# A minibinder against a gammaproteobacterial nucleotidyltransferase

A phenylalanine, flanked by an arginine about one helical turn away on either side, was the most distinctive residue of this site on a nucleotidyltransferase from Gammaproteobacteria. All structures and binding effects described here were computed, and none was measured in a laboratory.

Target sequence: MLTADAERLSFLLRVVKKEIHHLDYALNQAFKGGLTLEQIVALDQEPDLALKLEAFTSRFSRLQDTLGDKLLPALLQALEEPKAPLLTNLNKAETYGWLESTEDWISLRQLRNQMVHEYIEDAQTFFDAVMTAKQETNTLKQFALNLEHQTEKRLNQKTT

Starting binder, 82 residues: MLSFEELKELFFKKYGEKVKELAKLVKEFGKTNPKARFLFAEVEFGVEDIVLEYAGFDEELVDKLIDELIEEVKEKIKELAQ

Structure prediction before any mutation:
């Protein structure tokens, strides 16, 4: 492994750990007392809840993109894999056993669009997307832990 | 490693259309509009995307550059929303 690859991987591991910490906090704050469809319908009158949901959705999306667009490609590059689009990289991760399902990952990205675009227009769709993202937070964190494990294995190997 | 000005140029090249869309929402409906708030979160992610990719590996400098570029983007939104 090249020294520059190892430095980038070490940096990205620290970034991911911080992002998981922030996501956990936002999740706890947003769902502490439960969440109901009625609260989403009346969200204009719930500014603190709106802020907490914004923090959660932002942190969820950020971790997903850091894993898919930063850490996974950097790990594959350190393994001398050719540069490839996200879908190809996710399929490699699934084949290697790092990612349980590429299809599930794509579904999680669709939740991001629903949480951003349906906020005002369809409370039921927004509520369903947010509750699914809450439920799937452990899935996202498990992928992060798998990539962390694989990255740490490579960092323990000297290239020169 | 890119300078701050180079990071800013790359950010607006990649995310400039989202910034324009956000400014339009802010102008028409105000910055507290819920769609504007969620789109701002996407723009903030765009800042992190650029800085984390190009600004080296010094965590303290990276955090500072993220904060500074976010402030530049906020100023641009104000300009476009007038």
């Amino acid at each position: 492994m090249l020294t520059a690859d190892a430095e980038r991987l070490s940096f990205l591991l620290r970034v991911v750990k911080k992002e998981i910490h922030h996501l956990d906090y936002a999740l706890n704050q947003a769902f502490k007392g439960g969440l109901t469809l009625e609260q989403i319908v009346a969200l204009d009158q719930e500014p603190d809840l709106a802020l907490k949901l914004e923090a959660f959705t932002s942190r969820f999306s950020r971790l997903q993109d850091t894993l898919g667009d930063k850490l996974l490609p950097a790990l594959l590059q350190a393994l001398e894999e050719p540069k490839a689009p996200l879908l190809t990289n996710l399929n490699k991760a699934e084949t290697y056993g790092w990612l349980e399902s590429t299809e599930d990952w794509i579904s999680l990205r669709q939740l991001r669009n629903q949480m951003v675009h349906e906020y005002i227009e369809d409370a039921q769709t927004f509520f369903d997307a947010v509750m699914t993202a809450k439920q799937e937070t452990n899935t996202l964190k498990q992928f992060a832990l798998n990539l962390e494990h694989q990255t740490e294995k490579r960092l323990n190997q000297k290239t020169t | 490693m890119l300078s701050f000005e180079e990071l800013k140029e790359l950010f607006f090249k990649k995310y400039g259309e989202k910034v324009k869309e956000l400014a339009k929402l802010v102008k028409e409906f105000g910055k507290t509009n819920p769609k504007a708030r969620f789109l701002f979160a996407e723009v903030e992610f765009g800042v992190e995307d650029i800085v984390l990719e190009y600004a080296g590996f010094d965590e303290e400098l990276v955090d500072k550059l993220i904060d500074e570029l976010i402030e530049e983007v906020k100023e641009k939104i104000k300009e476009l929303a007038q």

Substitutions were made in the binder, and each variant was compared with the template, the best design up to that point. The starting binder, which served as the first template, could not be placed reliably on the target.

## Acidic residues of helices 2 and 3

E59R, in the binder's helix 3, was predicted to be deleterious and was not kept. It reversed a negative charge, but neither version had a dependable binding mode, so no contact could account for the loss.

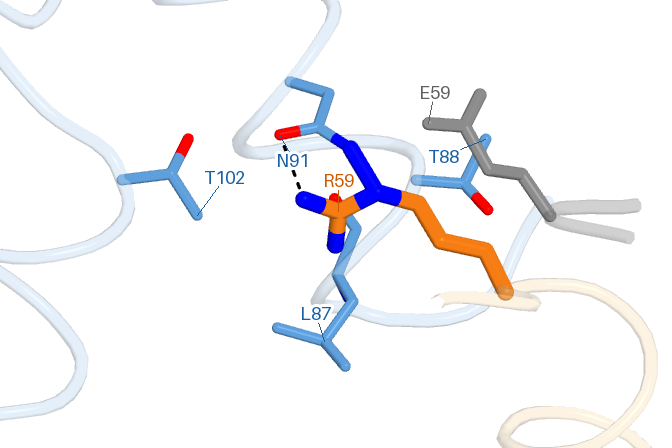
E59R near target L87, T88, N91 and T102, with the old side chain in gray, the new one in orange and target residues in blue. Each close-up shows one of several predicted models, with close polar atoms joined by dashes; the text follows the consensus of the predictions, so the two can differ.

E53F, in helix 2, ranked worse and was dropped. Exchanging a carboxylate for an aromatic ring left the binder's position uncertain, with no structural explanation for the result.

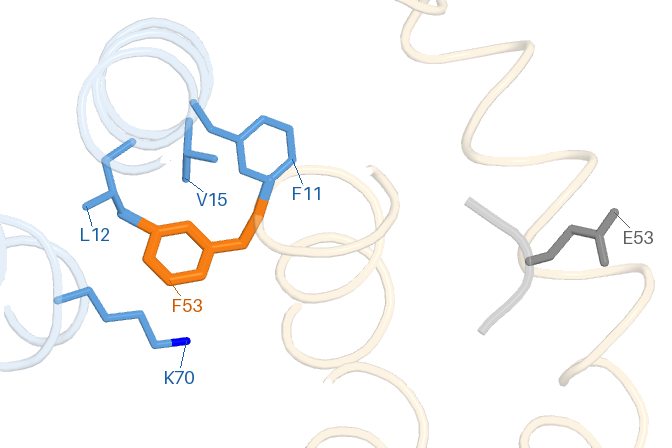
E53F with target F11, L12, V15 and K70.

D49Q, a turn earlier on the same helix, was disfavored by the calculation. The neutral amide gave no more definite a complex than the acid had, and the starting binder remained the template.

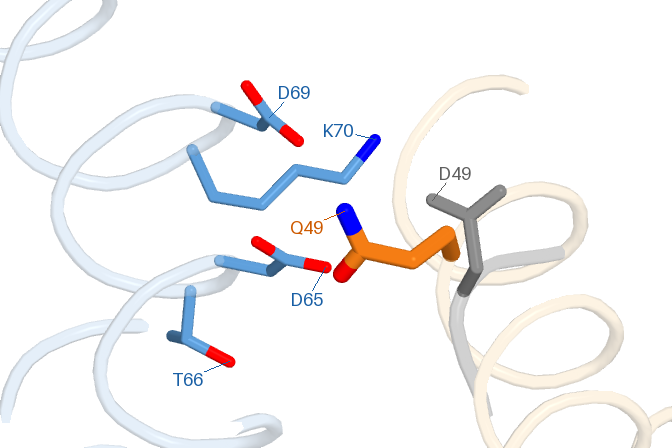
D49Q with target D65, T66, D69 and K70.

## The middle and ends of helix 2

F45N produced a large predicted gain and became the template. With asparagine in the middle of helix 2, the binder took up a well-defined position for the first time. N45 hydrogen-bonded to both the side chain and the backbone of target S58, and it lay against target R62, to which its own backbone made a hydrogen bond. A small amide probably suited this polar spot, where a bulky phenyl ring could have offered no comparable bonding.

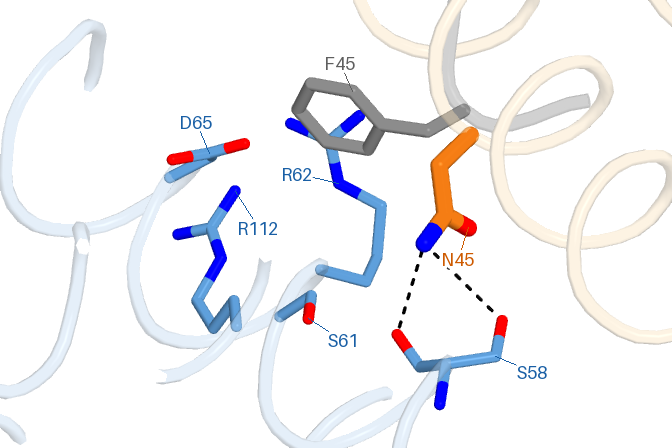
F45N with target S58, S61, R62, D65 and R112.

With L52I, near the end of helix 2, predicted affinity increased, and the substitution was carried forward. Leucine had rested against target F11, V15 and K70, with a backbone hydrogen bond to target R8. Isoleucine kept all of this except the contact with V15. Its branching closer to the backbone may have altered the fit, but the contacts did not explain the gain.

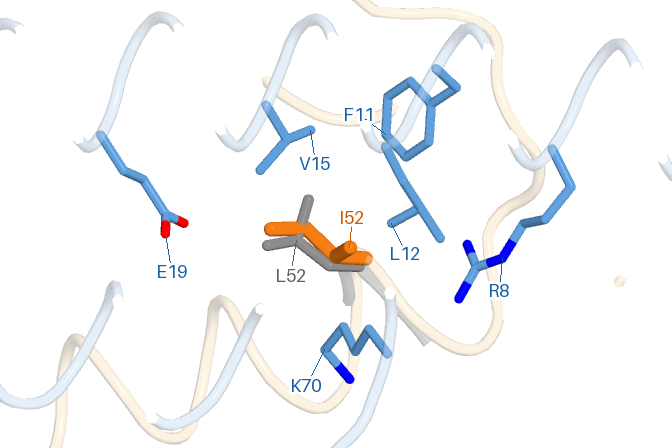
L52I with target R8, F11, V15 and K70.

P34E, at the start of helix 2, ranked worse and was discarded. Both side chains touched target Y119, but glutamate also brought a negative charge close to target E54. Repulsion was a plausible cause, and a new contact elsewhere, between binder F57 and target R8, did not make up the loss.

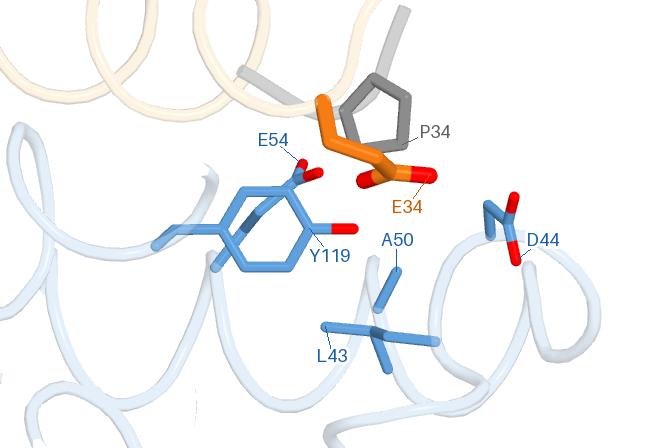
P34E with target A50, E54 and Y119.

## The loop and the start of helix 3

F57Y, in the loop between helices 2 and 3, was predicted to be neutral, so the template kept phenylalanine. The original ring lay against target E7 and F11, and tyrosine reached target R8 as well. There appeared to be room for the hydroxyl group, but little reward for it.

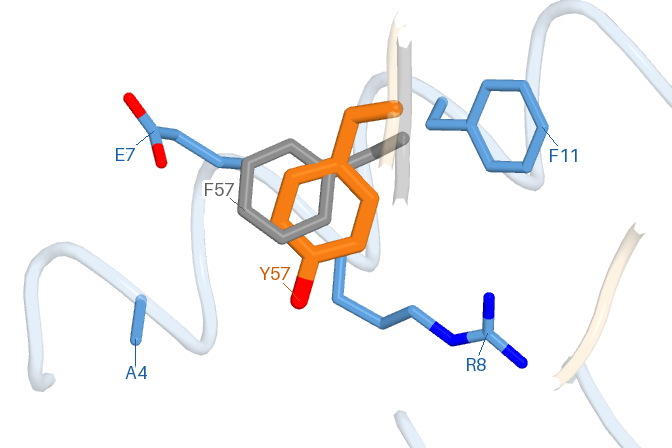
F57Y with target A4, E7, R8 and F11.

The calculation favored E59D, which joined the template. Glutamate had formed a salt bridge with target R14 and packed against both R14 and target F11. Aspartate retained the bridge and the F11 contact, while farther away binder F38 came into contact with target T57. The shorter acid may have held the same charge pair with less flexibility, or let the binder settle a little differently.

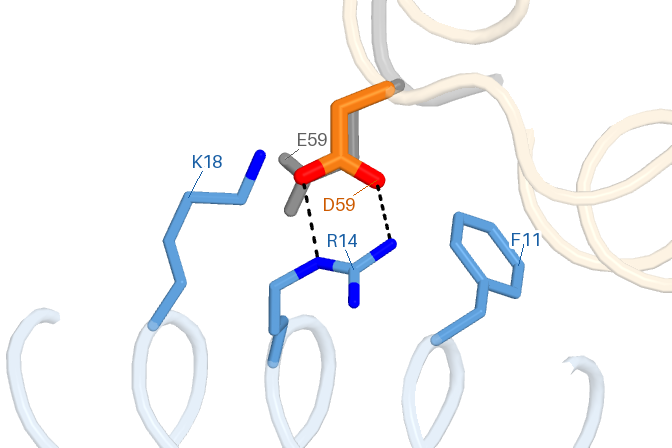
E59D with target F11, R14 and K18.

## The charged side chains of helix 2

E53V caused a large predicted loss and was rejected. In the template, E53 formed salt bridges with target R8 and K70, linking separate target helices. Valine could pair with neither, and the binder no longer had a well-defined place on the surface.

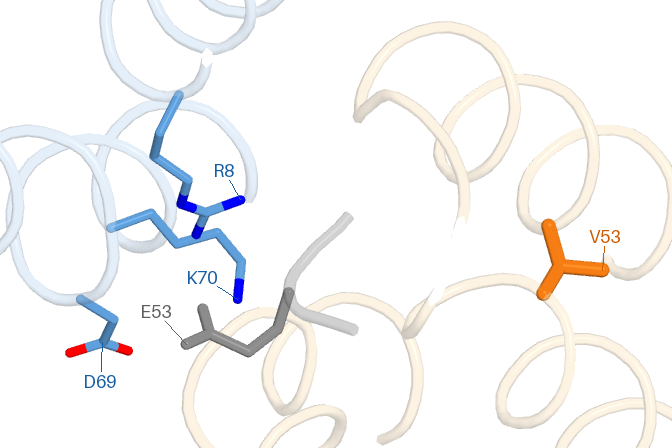
E53V with target R8, D69 and K70.

E53A also ranked far worse, again left the binding mode unresolved, and was not kept. Alanine is small and comfortable in a helix, so valine's branched shape was unlikely to have been the main problem. The missing carboxylate was the simpler explanation for both results.

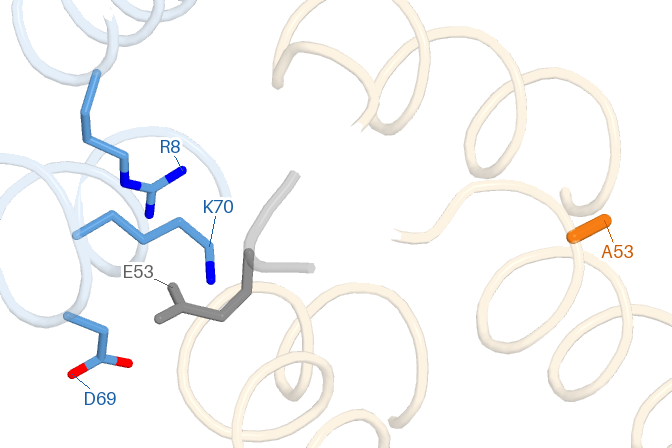
E53A with target R8, D69 and K70.

R37V in helix 2, combined with L80E in helix 3, was predicted to be strongly deleterious, and both were dropped. R37 had only grazed target L51 and E54, and L80 had no consistent contact with the target, yet the variant could not be positioned reliably. Losing a positive charge near E54 might have mattered, as might a disturbance of the binder's own fold. The two effects could not be separated.

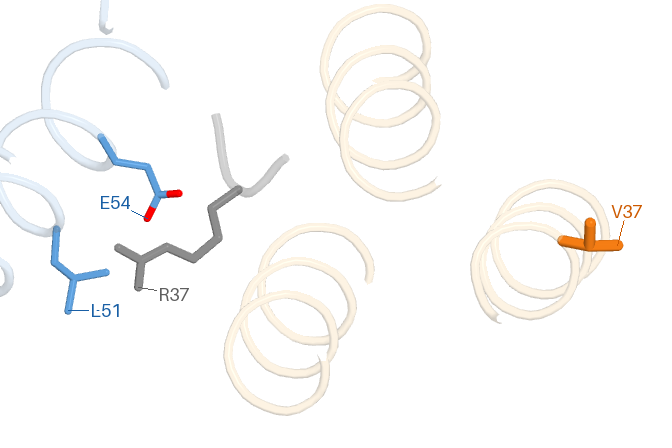
R37V, from the variant that also carried L80E, with target L51 and E54.

When D49Q was tried on this later template, predicted affinity decreased sharply, and aspartate stayed. D49 had engaged target K70 through a salt bridge and a backbone hydrogen bond, whereas the glutamine variant had no clear binding mode. An amide can hydrogen-bond to lysine but cannot balance its charge, which suggested that the acid itself mattered.

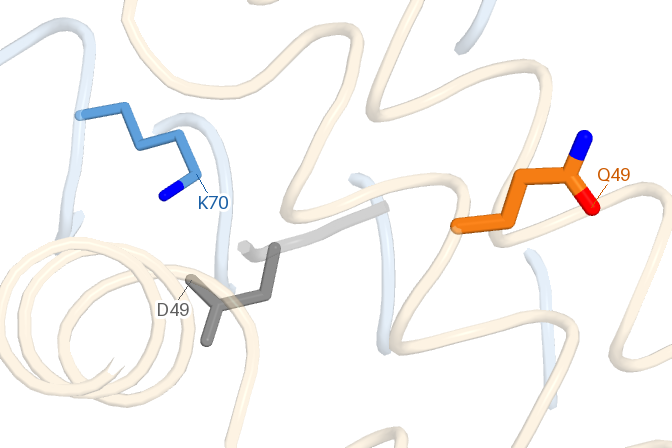
D49Q with target K70.

## Helix 2 across the target's S58, R62 and F11

A41R and I52Q together ranked better and formed the next template. Alanine had made only light contact with target S58, while the long arginine lay along target E54, A55 and S58. Q52 kept the backbone hydrogen bond to target R8 and the packing on F11, exchanged contact with K70 for V15, and added a hydrogen bond to R62.

Elsewhere, binder R37 settled against target E54, binder K35 lost its salt bridge to target E121, and binder E48 stopped packing against target R62. Wider coverage and the new hydrogen bond were both plausible contributors, but neither substitution could take the credit alone.

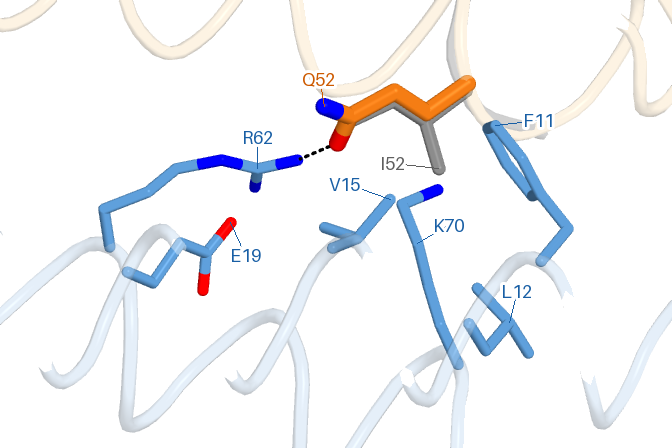
I52Q, from the variant that also carried A41R, with target F11, V15, E19, R62 and K70.

Q52L with F57V left predicted affinity essentially unchanged, and the template stood. Leucine preserved the contacts with target R8, F11 and V15 but could not hydrogen-bond to R62. Valine gave up the ring's contact with R8 while still touching target E7 and F11 and keeping a backbone hydrogen bond to target R14. The binder's K35 regained its bridge to target E121 and its E48 packed on target R62 again, perhaps offsetting those losses.

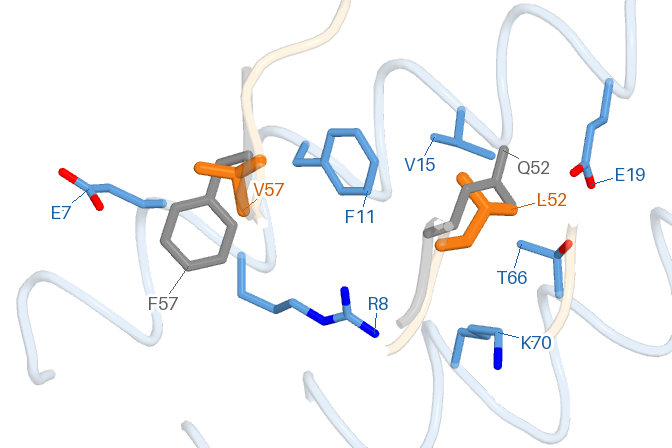
Q52L and F57V with target E7, R8, F11, V15 and K70.

Q52I alone was strongly disfavored by the calculation and was not adopted. Glutamine had touched target F11 and V15 and bonded to R8 and R62, but with isoleucine the binder's placement became uncertain. The missing R62 hydrogen bond was an incomplete explanation, since the leucine variant had lacked it too. Isoleucine had also been favored earlier, when binder position 41 was alanine. Its effect therefore seemed to depend on the rest of the binder, and R41 without Q52 did not reproduce the gain of the pair.

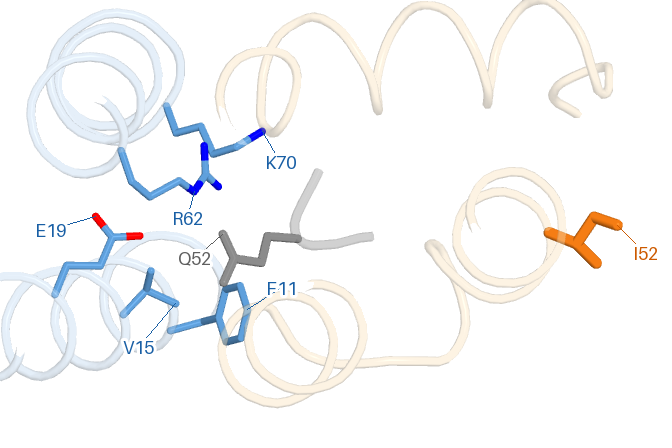
Q52I with target F11, V15, E19, R62 and K70.

E42F together with E48I gave a large predicted loss, and neither was retained. E42 had rested on target V116, whereas phenylalanine found no lasting partner. E48 had formed a salt bridge with target R62, despite lying near the like charge of target E19. Isoleucine removed both the attraction and the repulsion and merely leaned on R62, and binder R41 lost contact with target A55. The broken bridge may have contributed, but the substitutions were not tested separately.

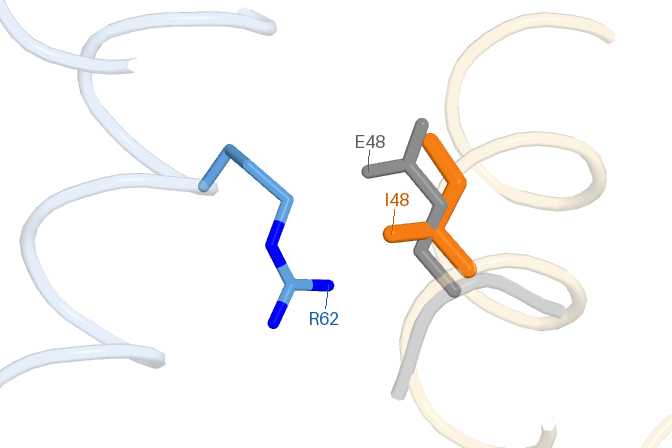
E48I, from the variant that also carried E42F, with target R62.

## The interface as a whole

The best design carried A41R, F45N, L52Q and E59D. It ranked far better than the starting binder and had a confidently modelled interface.

Final binder: MLSFEELKELFFKKYGEKVKELAKLVKEFGKTNPKARFLFREVENGVEDIVQEYAGFDDELVDKLIDELIEEVKEKIKELAQ

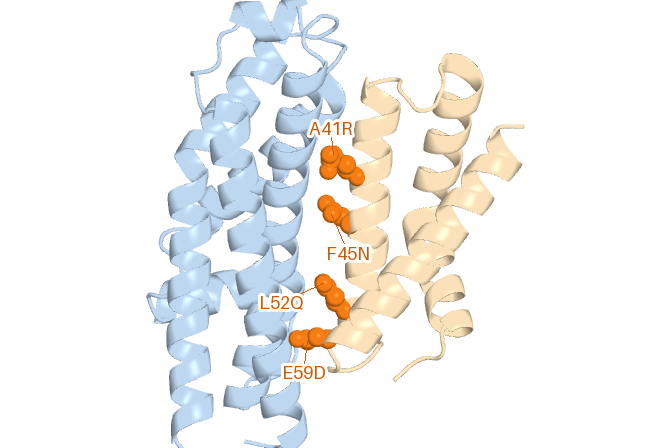
The final complex, with the target in pale blue, the binder in pale orange and the side chains that differ from the start as orange spheres.

The predictions favored a binder that laid helix 2 across the site, with a small polar side chain, N45, hydrogen-bonding to target S58. They also favored acids facing the target's basic residues. The evidence was clearest for binder E53 against R8 and K70 and for D49 against K70, while at position 59 aspartate ranked above glutamate against R14. Binder E48 and D63 paired with target R62 and K18 in the model, though neither was tested alone.

Target F11 was covered by binder Q52, F57 and V62. Position 57 accepted tyrosine, and also valine alongside L52, while glutamine at 52 was favored in company with R41. At the other end of the site, binder P34 and F38 covered target Y119, and binder R37 and R41 lay against the acidic target E54.

The calculations argued against a bulky aromatic at binder position 45, uncharged replacements at 49 or 53, an acid at 34 near target E54, and isoleucine at 52 in combination with R41. Hydrophobic replacements at 42 and 48 were disfavored as a pair, as was R37V with L80E.